Target, the DNA mismatch endonuclease Vsr from Actinomycetes: MRANRRRDTTPEMALRRALHAAGLRFRVDVPLPFDRRRRADVVFPRQKIAIFIDGCFWHRCPEHYTSPKANSAFWAEKAARNVELYHETNKRLEELGWTVLRFWEHQDLAGEPVHRVIEVLRLAES

Starting binder, a nanobody (VHH): EVQLVESGGGLVQPGGSLTLSCAASGFIGKVSPMAWYRQAPGKKRELVAGIISERSTKYMDSVKGRFTISRDNAKNSVYLQMNSLRAEDTAVYYCATLRTAAYYDLEYSPFDLWGQGTLVTVSS

The predicted pose of the binder on its target:
Amino acid sequence: MRANRRRDTTPEMALRRALHAAGLRFRVDVPLPFDRRRRADVVFPRQKIAIFIDGCFWHRCPEHYTSPKANSAFWAEKAARNVELYHETNKRLEELGWTVLRFWEHQDLAGEPVHRVIEVLRLAES
Amino acid sequence: EVQLVESGGGLVQPGGSLTLSCAASGFIGKVSPMAWYRQAPGKKRELVAGIISERSTKYMDSVKGRFTISRDNAKNSVYLQMNSLRAEDTAVYYCATLRTAAYYDLEYSPFDLWGQGTLVTVSS
Repeated sequence: MRANRRRDTTPEMALRRALHAAGLRFRVDVPLPFDRRRRADVVFPRQKIAIFIDGCFWHRCPEHYTSPKANSAFWAEKAARNVELYHETNKRLEELGWTVLRFWEHQDLAGEPVHRVIEVLRLAES
Repeated sequence: EVQLVESGGGLVQPGGSLTLSCAASGFIGKVSPMAWYRQAPGKKRELVAGIISERSTKYMDSVKGRFTISRDNAKNSVYLQMNSLRAEDTAVYYCATLRTAAYYDLEYSPFDLWGQGTLVTVSS
């Protein structure tokens, strides 16, 4: 099914296209300086802003994890482990002077998240 | 470890004013959301007001025009100015934020750091 490869429909691409349409310049899929296995989805290097899109992919976000069919104890443990990894990543970046933005993949990433990125960029220009 | 401590609650007559303060014992990121929630007896905890910056605030409908949220990043503090208080504003008020300095949309923020609460009683 090669017809769909011309257009990437991932949440990451939705955000990147919208940021590009707003005239912004950024890097994508950037390895973190303290752990090359971890990557920021979008980076503004000059302003030291790192953006992550948190997936509901394997671990279900809190909204989707509340499904009546889910084993709540099992998924609660996996979700807690992921949250701790996010906290560590955020803390390490903050210690290096970075500002961290996180959005859920289920959000309309071309909407409110783009406005928040622009607002944060304006704060960094001060 | 960051801790949140609320203060400023008390007994006040209808129409009166109170200022709630929430002080953090550690670093809170400049773009991390901070919020006030309240819980009346027998009711669920509800968002009263949230703030990311002076340009990014949110209020529940019943407090718009009466309550003002503000933050002072230099003091690691968030404030709730409550004016024209009503009996239905009686509740325990809680300060909330995220343990790490990261942005989330106020409506979808997974607040995981909470204060102990401060009681506001509005009664004659």

The site on Vsr includes a helical stretch from Val83 to Glu94, a strand from Thr99 to Trp104, a loop carrying His106 and Gln107, and another helical stretch from Glu112 to Leu123. Both chains are numbered sequentially, without an antibody numbering scheme. All structures and outcomes here are computed, not measured. Each round mutates the best design so far, the incumbent, and is judged against it.

Round 1. What happens when the binder's Phe27 goes to Tyr in CDR1 and its Tyr103 to Ser in CDR3?

Result: The variant is expected to be a stronger binder and becomes the incumbent. The model cannot place the starting design reliably, so there are no earlier contacts to compare. Ser103 now rests against target Leu101, and its backbone hydrogen-bonds to the backbone of target Val100 and Arg102, much as neighbouring strands pair. Tyr27 grazes target Glu94. This round alone cannot divide the credit.

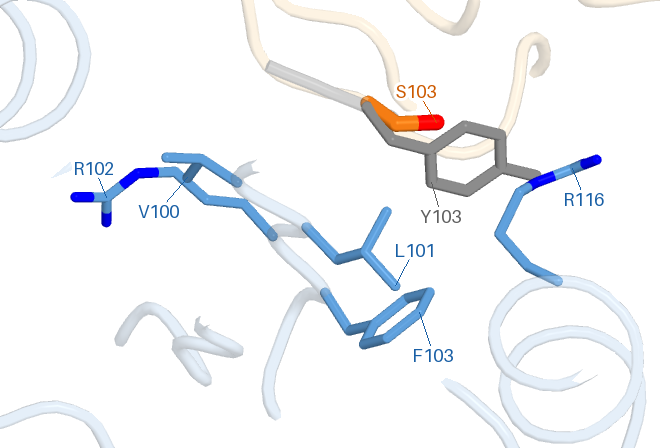
Binder Tyr103 to Ser, with the old side chain gray, the new one orange, and target Val100 through Phe103 and Arg116 blue. Each close-up shows one of several predicted models, with close polar atoms joined by dashes; only those that persist from model to model count as bonds in the text.

Round 2. How does the binder fare with Tyr108 to Gln and Pro110 to Trp, both in CDR3?

Result: It comes out far behind in the prediction, and both mutations are dropped. In the incumbent, Tyr108 lies against target Trp104, His106 and Gln107, and Pro110 against target Pro62 and Trp104. The variant has no reliable placement. Trading a compact, rigid proline for tryptophan may distort the loop, but either mutation could be responsible.

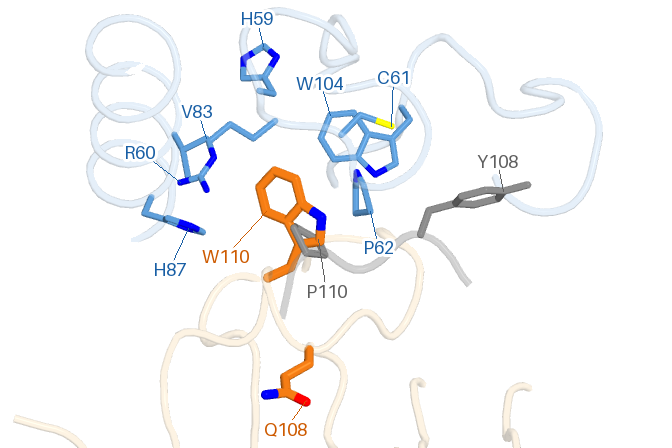
Binder Pro110 to Trp and Tyr108 to Gln, with target residues including Pro62, His87 and Trp104.

Round 3. What does Ser109 to Ala do in CDR3?

Result: Predicted affinity is much higher, and Ala109 is carried forward. Ser109 only brushes target Pro62, and alanine has no lasting contact with the target, so local contacts do not explain the gain. Elsewhere, binder Thr100 gains a hydrogen bond to target His87, suggesting that the loop settles differently without the serine hydroxyl.

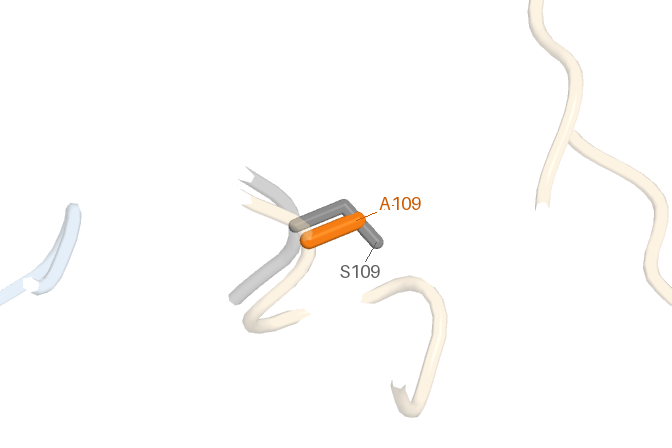
Binder Ser109 to Ala, with no target residue near enough to draw.

Round 4. What follows from changing binder Tyr27 back to Phe?

Result: This design is less likely to bind, by the model, so Tyr27 stays. Both rings sit against target Glu94, and the contacts give no clear reason for the difference. Tyrosine's hydroxyl may simply suit the polar surroundings of a glutamate better.

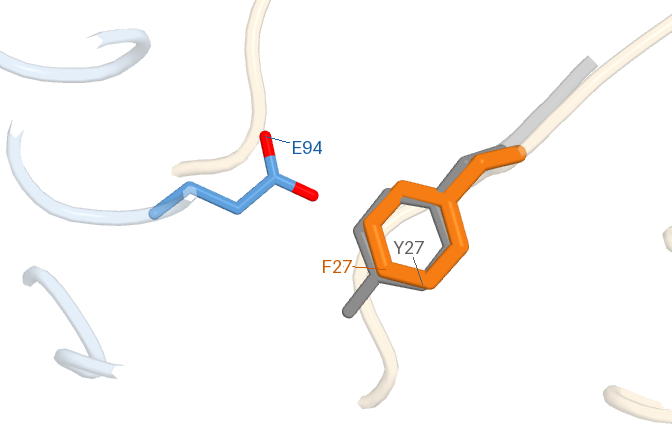
Binder Tyr27 to Phe beside target Glu94.

Round 5. And what about changing binder Ser103 back to Tyr?

Result: Predicted affinity is about the same, and the incumbent keeps Ser103. The backbone bonds to target Val100 and Arg102 persist. Tyrosine adds contact with target Phe103 and Arg116, but Arg116 loses its contact with binder Ile52 and its salt bridge with binder Asp105, which also ceases to lie near the like charge of target Glu112. These effects may cancel. Together with round 4, this points to Tyr27 as the likelier source of the first gain, although the background now includes Ala109.

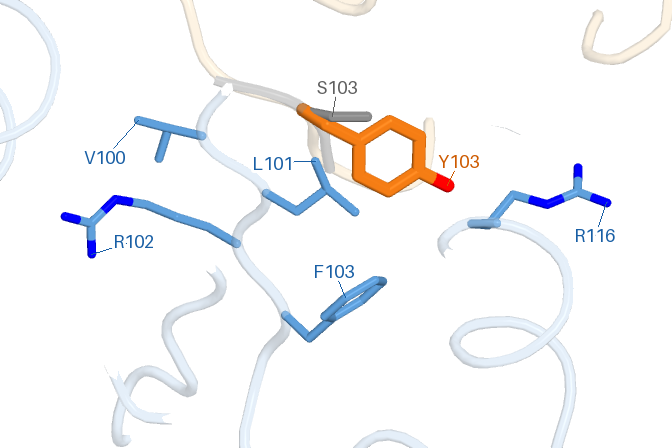
Binder Ser103 to Tyr, with target Val100 through Phe103 and Arg116.

Round 6. What is the effect of Arg99 to Val in CDR3?

Result: The variant is expected to be a much weaker binder and is set aside. Arg99 forms a salt bridge with target Glu84, and it both leans on and hydrogen-bonds to target His87. Short, uncharged valine holds no steady contact. Binder Thr100 also loses its bond to His87, though it gains contact with target Asn90. The lost polar network probably explains the drop.

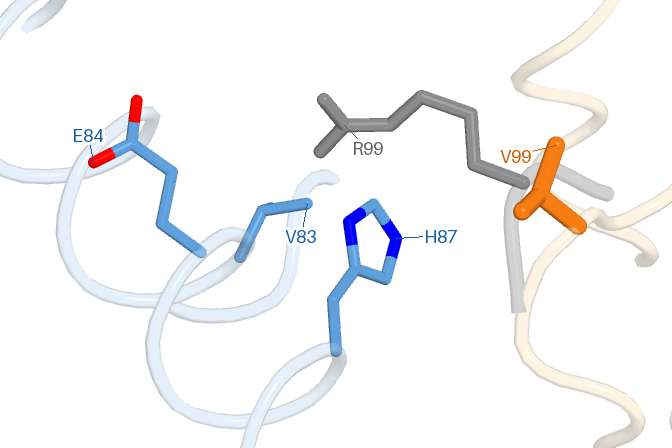
Binder Arg99 to Val, with target Val83, Glu84 and His87.

Round 7. How does Ala109 to Ile change the binder's standing?

Result: It falls far behind in the prediction, and Ala109 remains. Alanine makes no stable target contact, yet with isoleucine the model finds no dependable complex. A larger, branched side chain may disturb the shape of CDR3. Since serine also trails alanine, the position seems to prefer something both small and nonpolar.

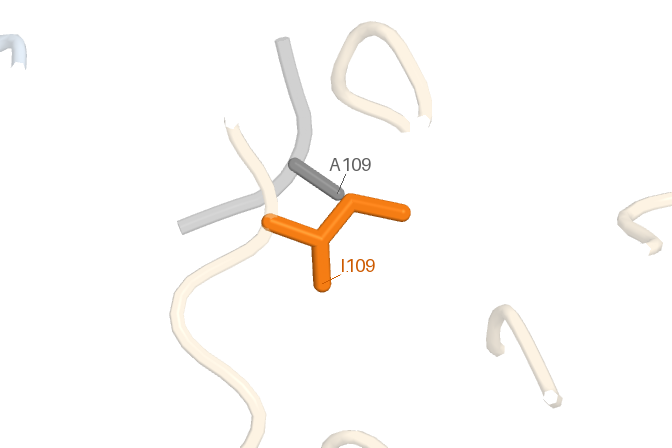
Binder Ala109 to Ile, with no target residue within drawing range.

Round 8. What comes of pairing Ser103 to Trp with Asp112 to His in CDR3?

Result: Binding is far less likely, by the model, and neither mutation is kept. In the incumbent, Ser103 pairs with the target strand and Asp112 hydrogen-bonds to target His87. The variant cannot be placed with confidence. Tryptophan might crowd the strand, or histidine might be a poor substitute for the carboxylate, but the effects cannot be separated.

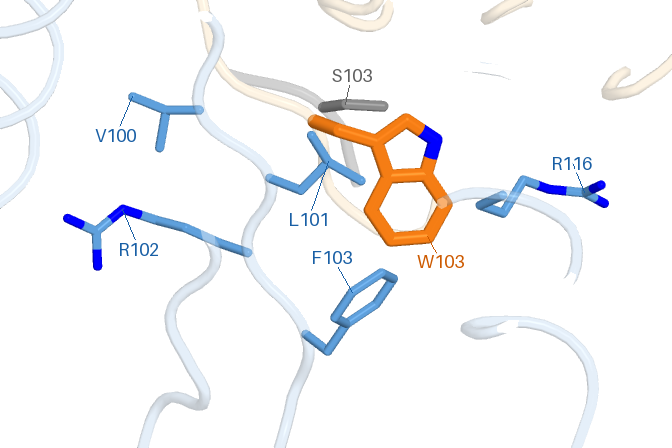
Binder Ser103 to Trp, with target Val100 through Phe103 and Arg116.

Round 9. Where do Ser103 to Val and Tyr108 to Val leave the binder?

Result: Predicted affinity is much lower, so the incumbent stands. No trustworthy complex emerges to show what becomes of Ser103's strand pairing or Tyr108's contacts around target Trp104. Valine branches close to the backbone and lacks tyrosine's reach, so it could be a poor fit at either position.

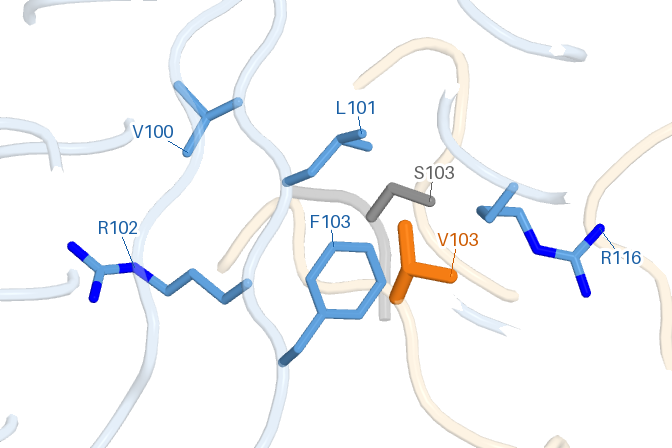
Binder Ser103 to Val, with target Val100 through Phe103 and Arg116.

Round 10. What does binder Tyr108 to Ala do on its own?

Result: The model expects a much weaker binder, and Tyr108 is retained. Alanine preserves the backbone hydrogen bond to target Trp104 but gives up the packing against target Trp104, His106 and Gln107. A new hydrogen bond from binder Tyr104 to target Asp54 apparently does not compensate. The side chain at 108 seems to matter for the surface it covers.

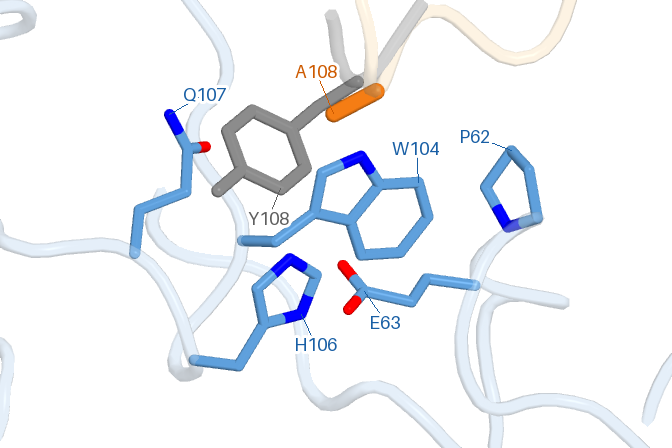
Binder Tyr108 to Ala, with target residues including Trp104, His106 and Gln107.

Round 11. How does Ser53 to Thr in CDR2 fare?

Result: It comes out ahead in the prediction, and Thr53 joins the incumbent. Both residues hydrogen-bond to target Glu119, but threonine also nestles against that glutamate. Its extra methyl group probably improves the fit while the hydroxyl keeps its role.

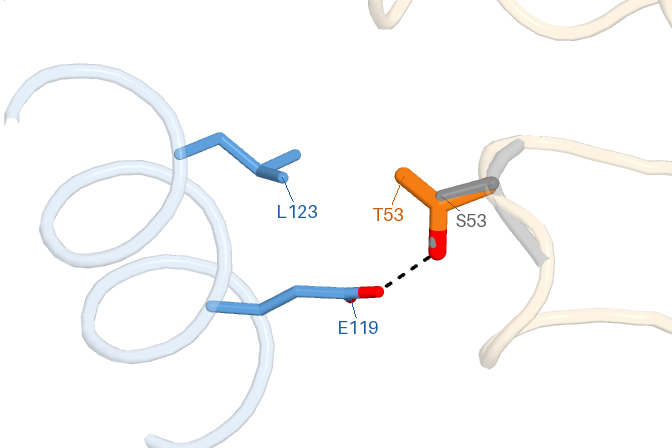
Binder Ser53 to Thr, with target Glu119 and Leu123.

Round 12. What happens with binder Ser103 to Arg?

Result: The design is much less likely to bind, by the model, and Ser103 stays. Serine pairs with the target strand, whereas the arginine variant has no convincing bound position. Size alone is a weak explanation, because tyrosine is tolerated here. Positive charge near target Arg116 is a plausible cause, though there are no contacts to confirm it.

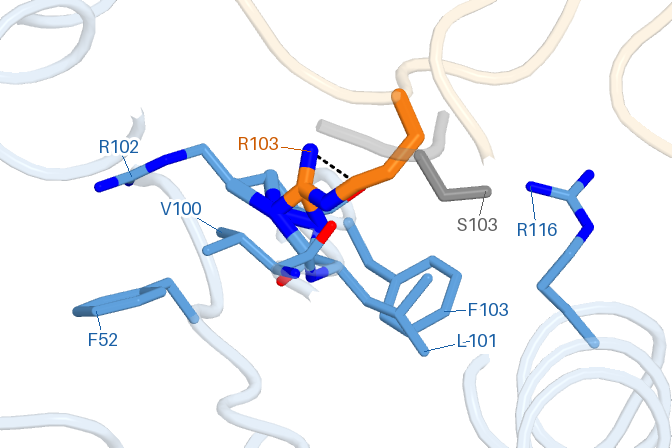
Binder Ser103 to Arg, with target Phe52, Val100 through Phe103, and Arg116.

Round 13. What is the joint effect of Ser56 to Asp in CDR2 and Ala102 to Gly in CDR3?

Result: Predicted affinity drops sharply, and both mutations are discarded. Ser56 hydrogen-bonds to target Glu119, while aspartate instead forms a salt bridge with target Arg116 and approaches the like charge of target Glu112. Ala102 fits against target Val100, while glycine only skims it and target Asn90, and may loosen the loop.

Further off, binder Tyr27 and Arg99 lose their packing against target Glu94 and His87, respectively, and binder Thr100 loses a hydrogen bond to Asn90. New hydrogen bonds join the backbone of binder Ala101 to Asn90 and binder Tyr104 to target Asp54. Neither mutation can be singled out, but a new salt bridge clearly does not guarantee a better prediction.

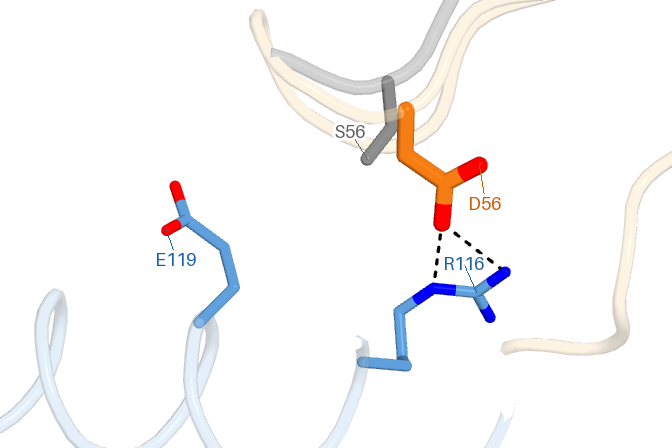
Binder Ser56 to Asp, with target Arg116 and Glu119.

Round 14. How does the binder respond to Tyr108 to Glu?

Result: The two designs come out about level in the prediction, and the incumbent keeps Tyr108. Glutamate retains the backbone bond to target Trp104 and the packing against target Trp104, His106 and Gln107, and it adds a hydrogen bond to His106. Set beside alanine, this suggests that reach matters more than an aromatic ring. It also casts suspicion on Trp110 in round 2, since glutamine resembles glutamate in shape.

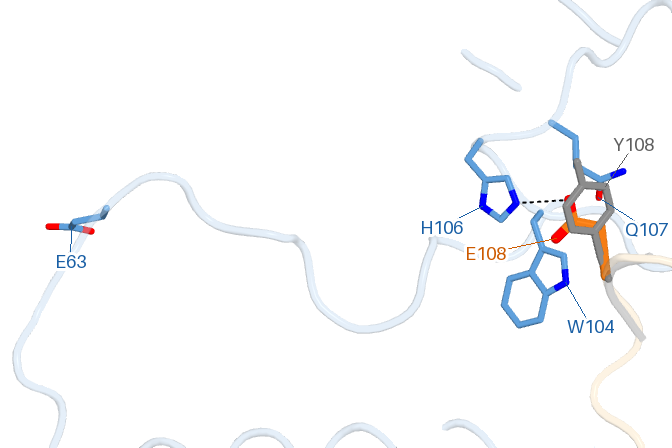
Binder Tyr108 to Glu, with target Glu63, Trp104, His106 and Gln107.

Round 15. What does Thr100 to Val do in CDR3?

Result: The variant is expected to be a far weaker binder, so Thr100 remains. Threonine lies against target His87 and Asn90 and hydrogen-bonds to both. Valine, similar in shape, still touches them and also reaches target Lys91, but lacks the hydroxyl for those bonds. Binder Arg99 loses its salt bridge to target Glu84 and its hydrogen bond to His87, and binder Tyr27 loses its packing against target Glu94, while binder Asp105 gains contact with target Phe103. The hydroxyl probably helps organize the whole network along this helix.

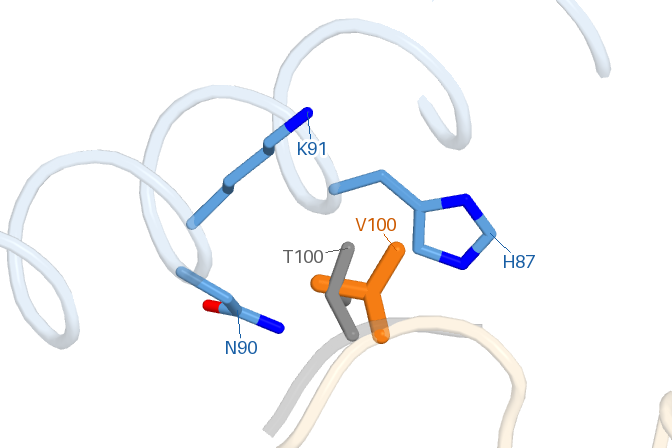
Binder Thr100 to Val, with target His87, Asn90 and Lys91.

The best design overall is the incumbent from round 11. It carries Phe27 to Tyr, Ser53 to Thr, Tyr103 to Ser and Ser109 to Ala, has a confidently modelled interface, and comes out far ahead of the start in the prediction.

Its sequence: EVQLVESGGGLVQPGGSLTLSCAASGYIGKVSPMAWYRQAPGKKRELVAGIITERSTKYMDSVKGRFTISRDNAKNSVYLQMNSLRAEDTAVYYCATLRTAASYDLEYAPFDLWGQGTLVTVSS

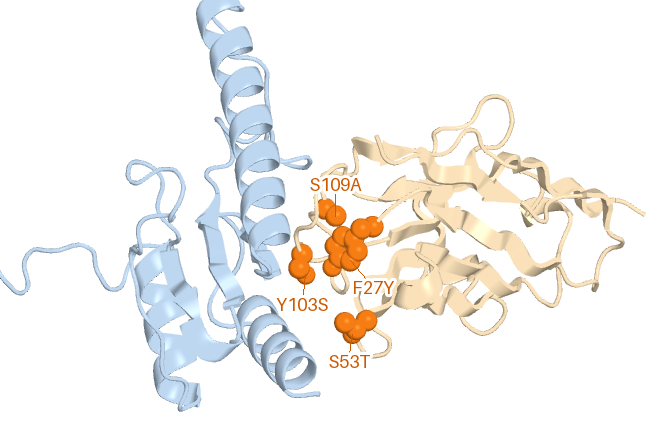
The whole final complex, with the target pale blue, the binder pale orange and the side chains that differ from the start as orange spheres.

Against this target, the predictions favor an interface carried mainly by CDR3. Facing target Glu84, His87 and Asn90, they call for a long, positive side chain at binder position 99 and a hydroxyl at 100, as in Arg and Thr. Binder position 103 pairs with the target strand through its backbone and accepts Ser or Tyr. Binder position 108 appears to need enough length to cover target Trp104, His106 and Gln107, which Tyr and Glu both supply. Its neighbour at 109 does best as a small, nonpolar Ala, even without steady target contact.

Outside CDR3, the predictions prefer Tyr to Phe at binder position 27, beside target Glu94, and Thr to Ser at 53, against target Glu119. They argue against replacing the binder's polar residues at 99 or 100 with Val, and against Arg at 103, Ala at 108 or Ile at 109. Binder Ser56, Ala102, Pro110 and Asp112 change only in paired mutations that fall far behind, so keeping them is the cautious choice, though their individual importance is unresolved.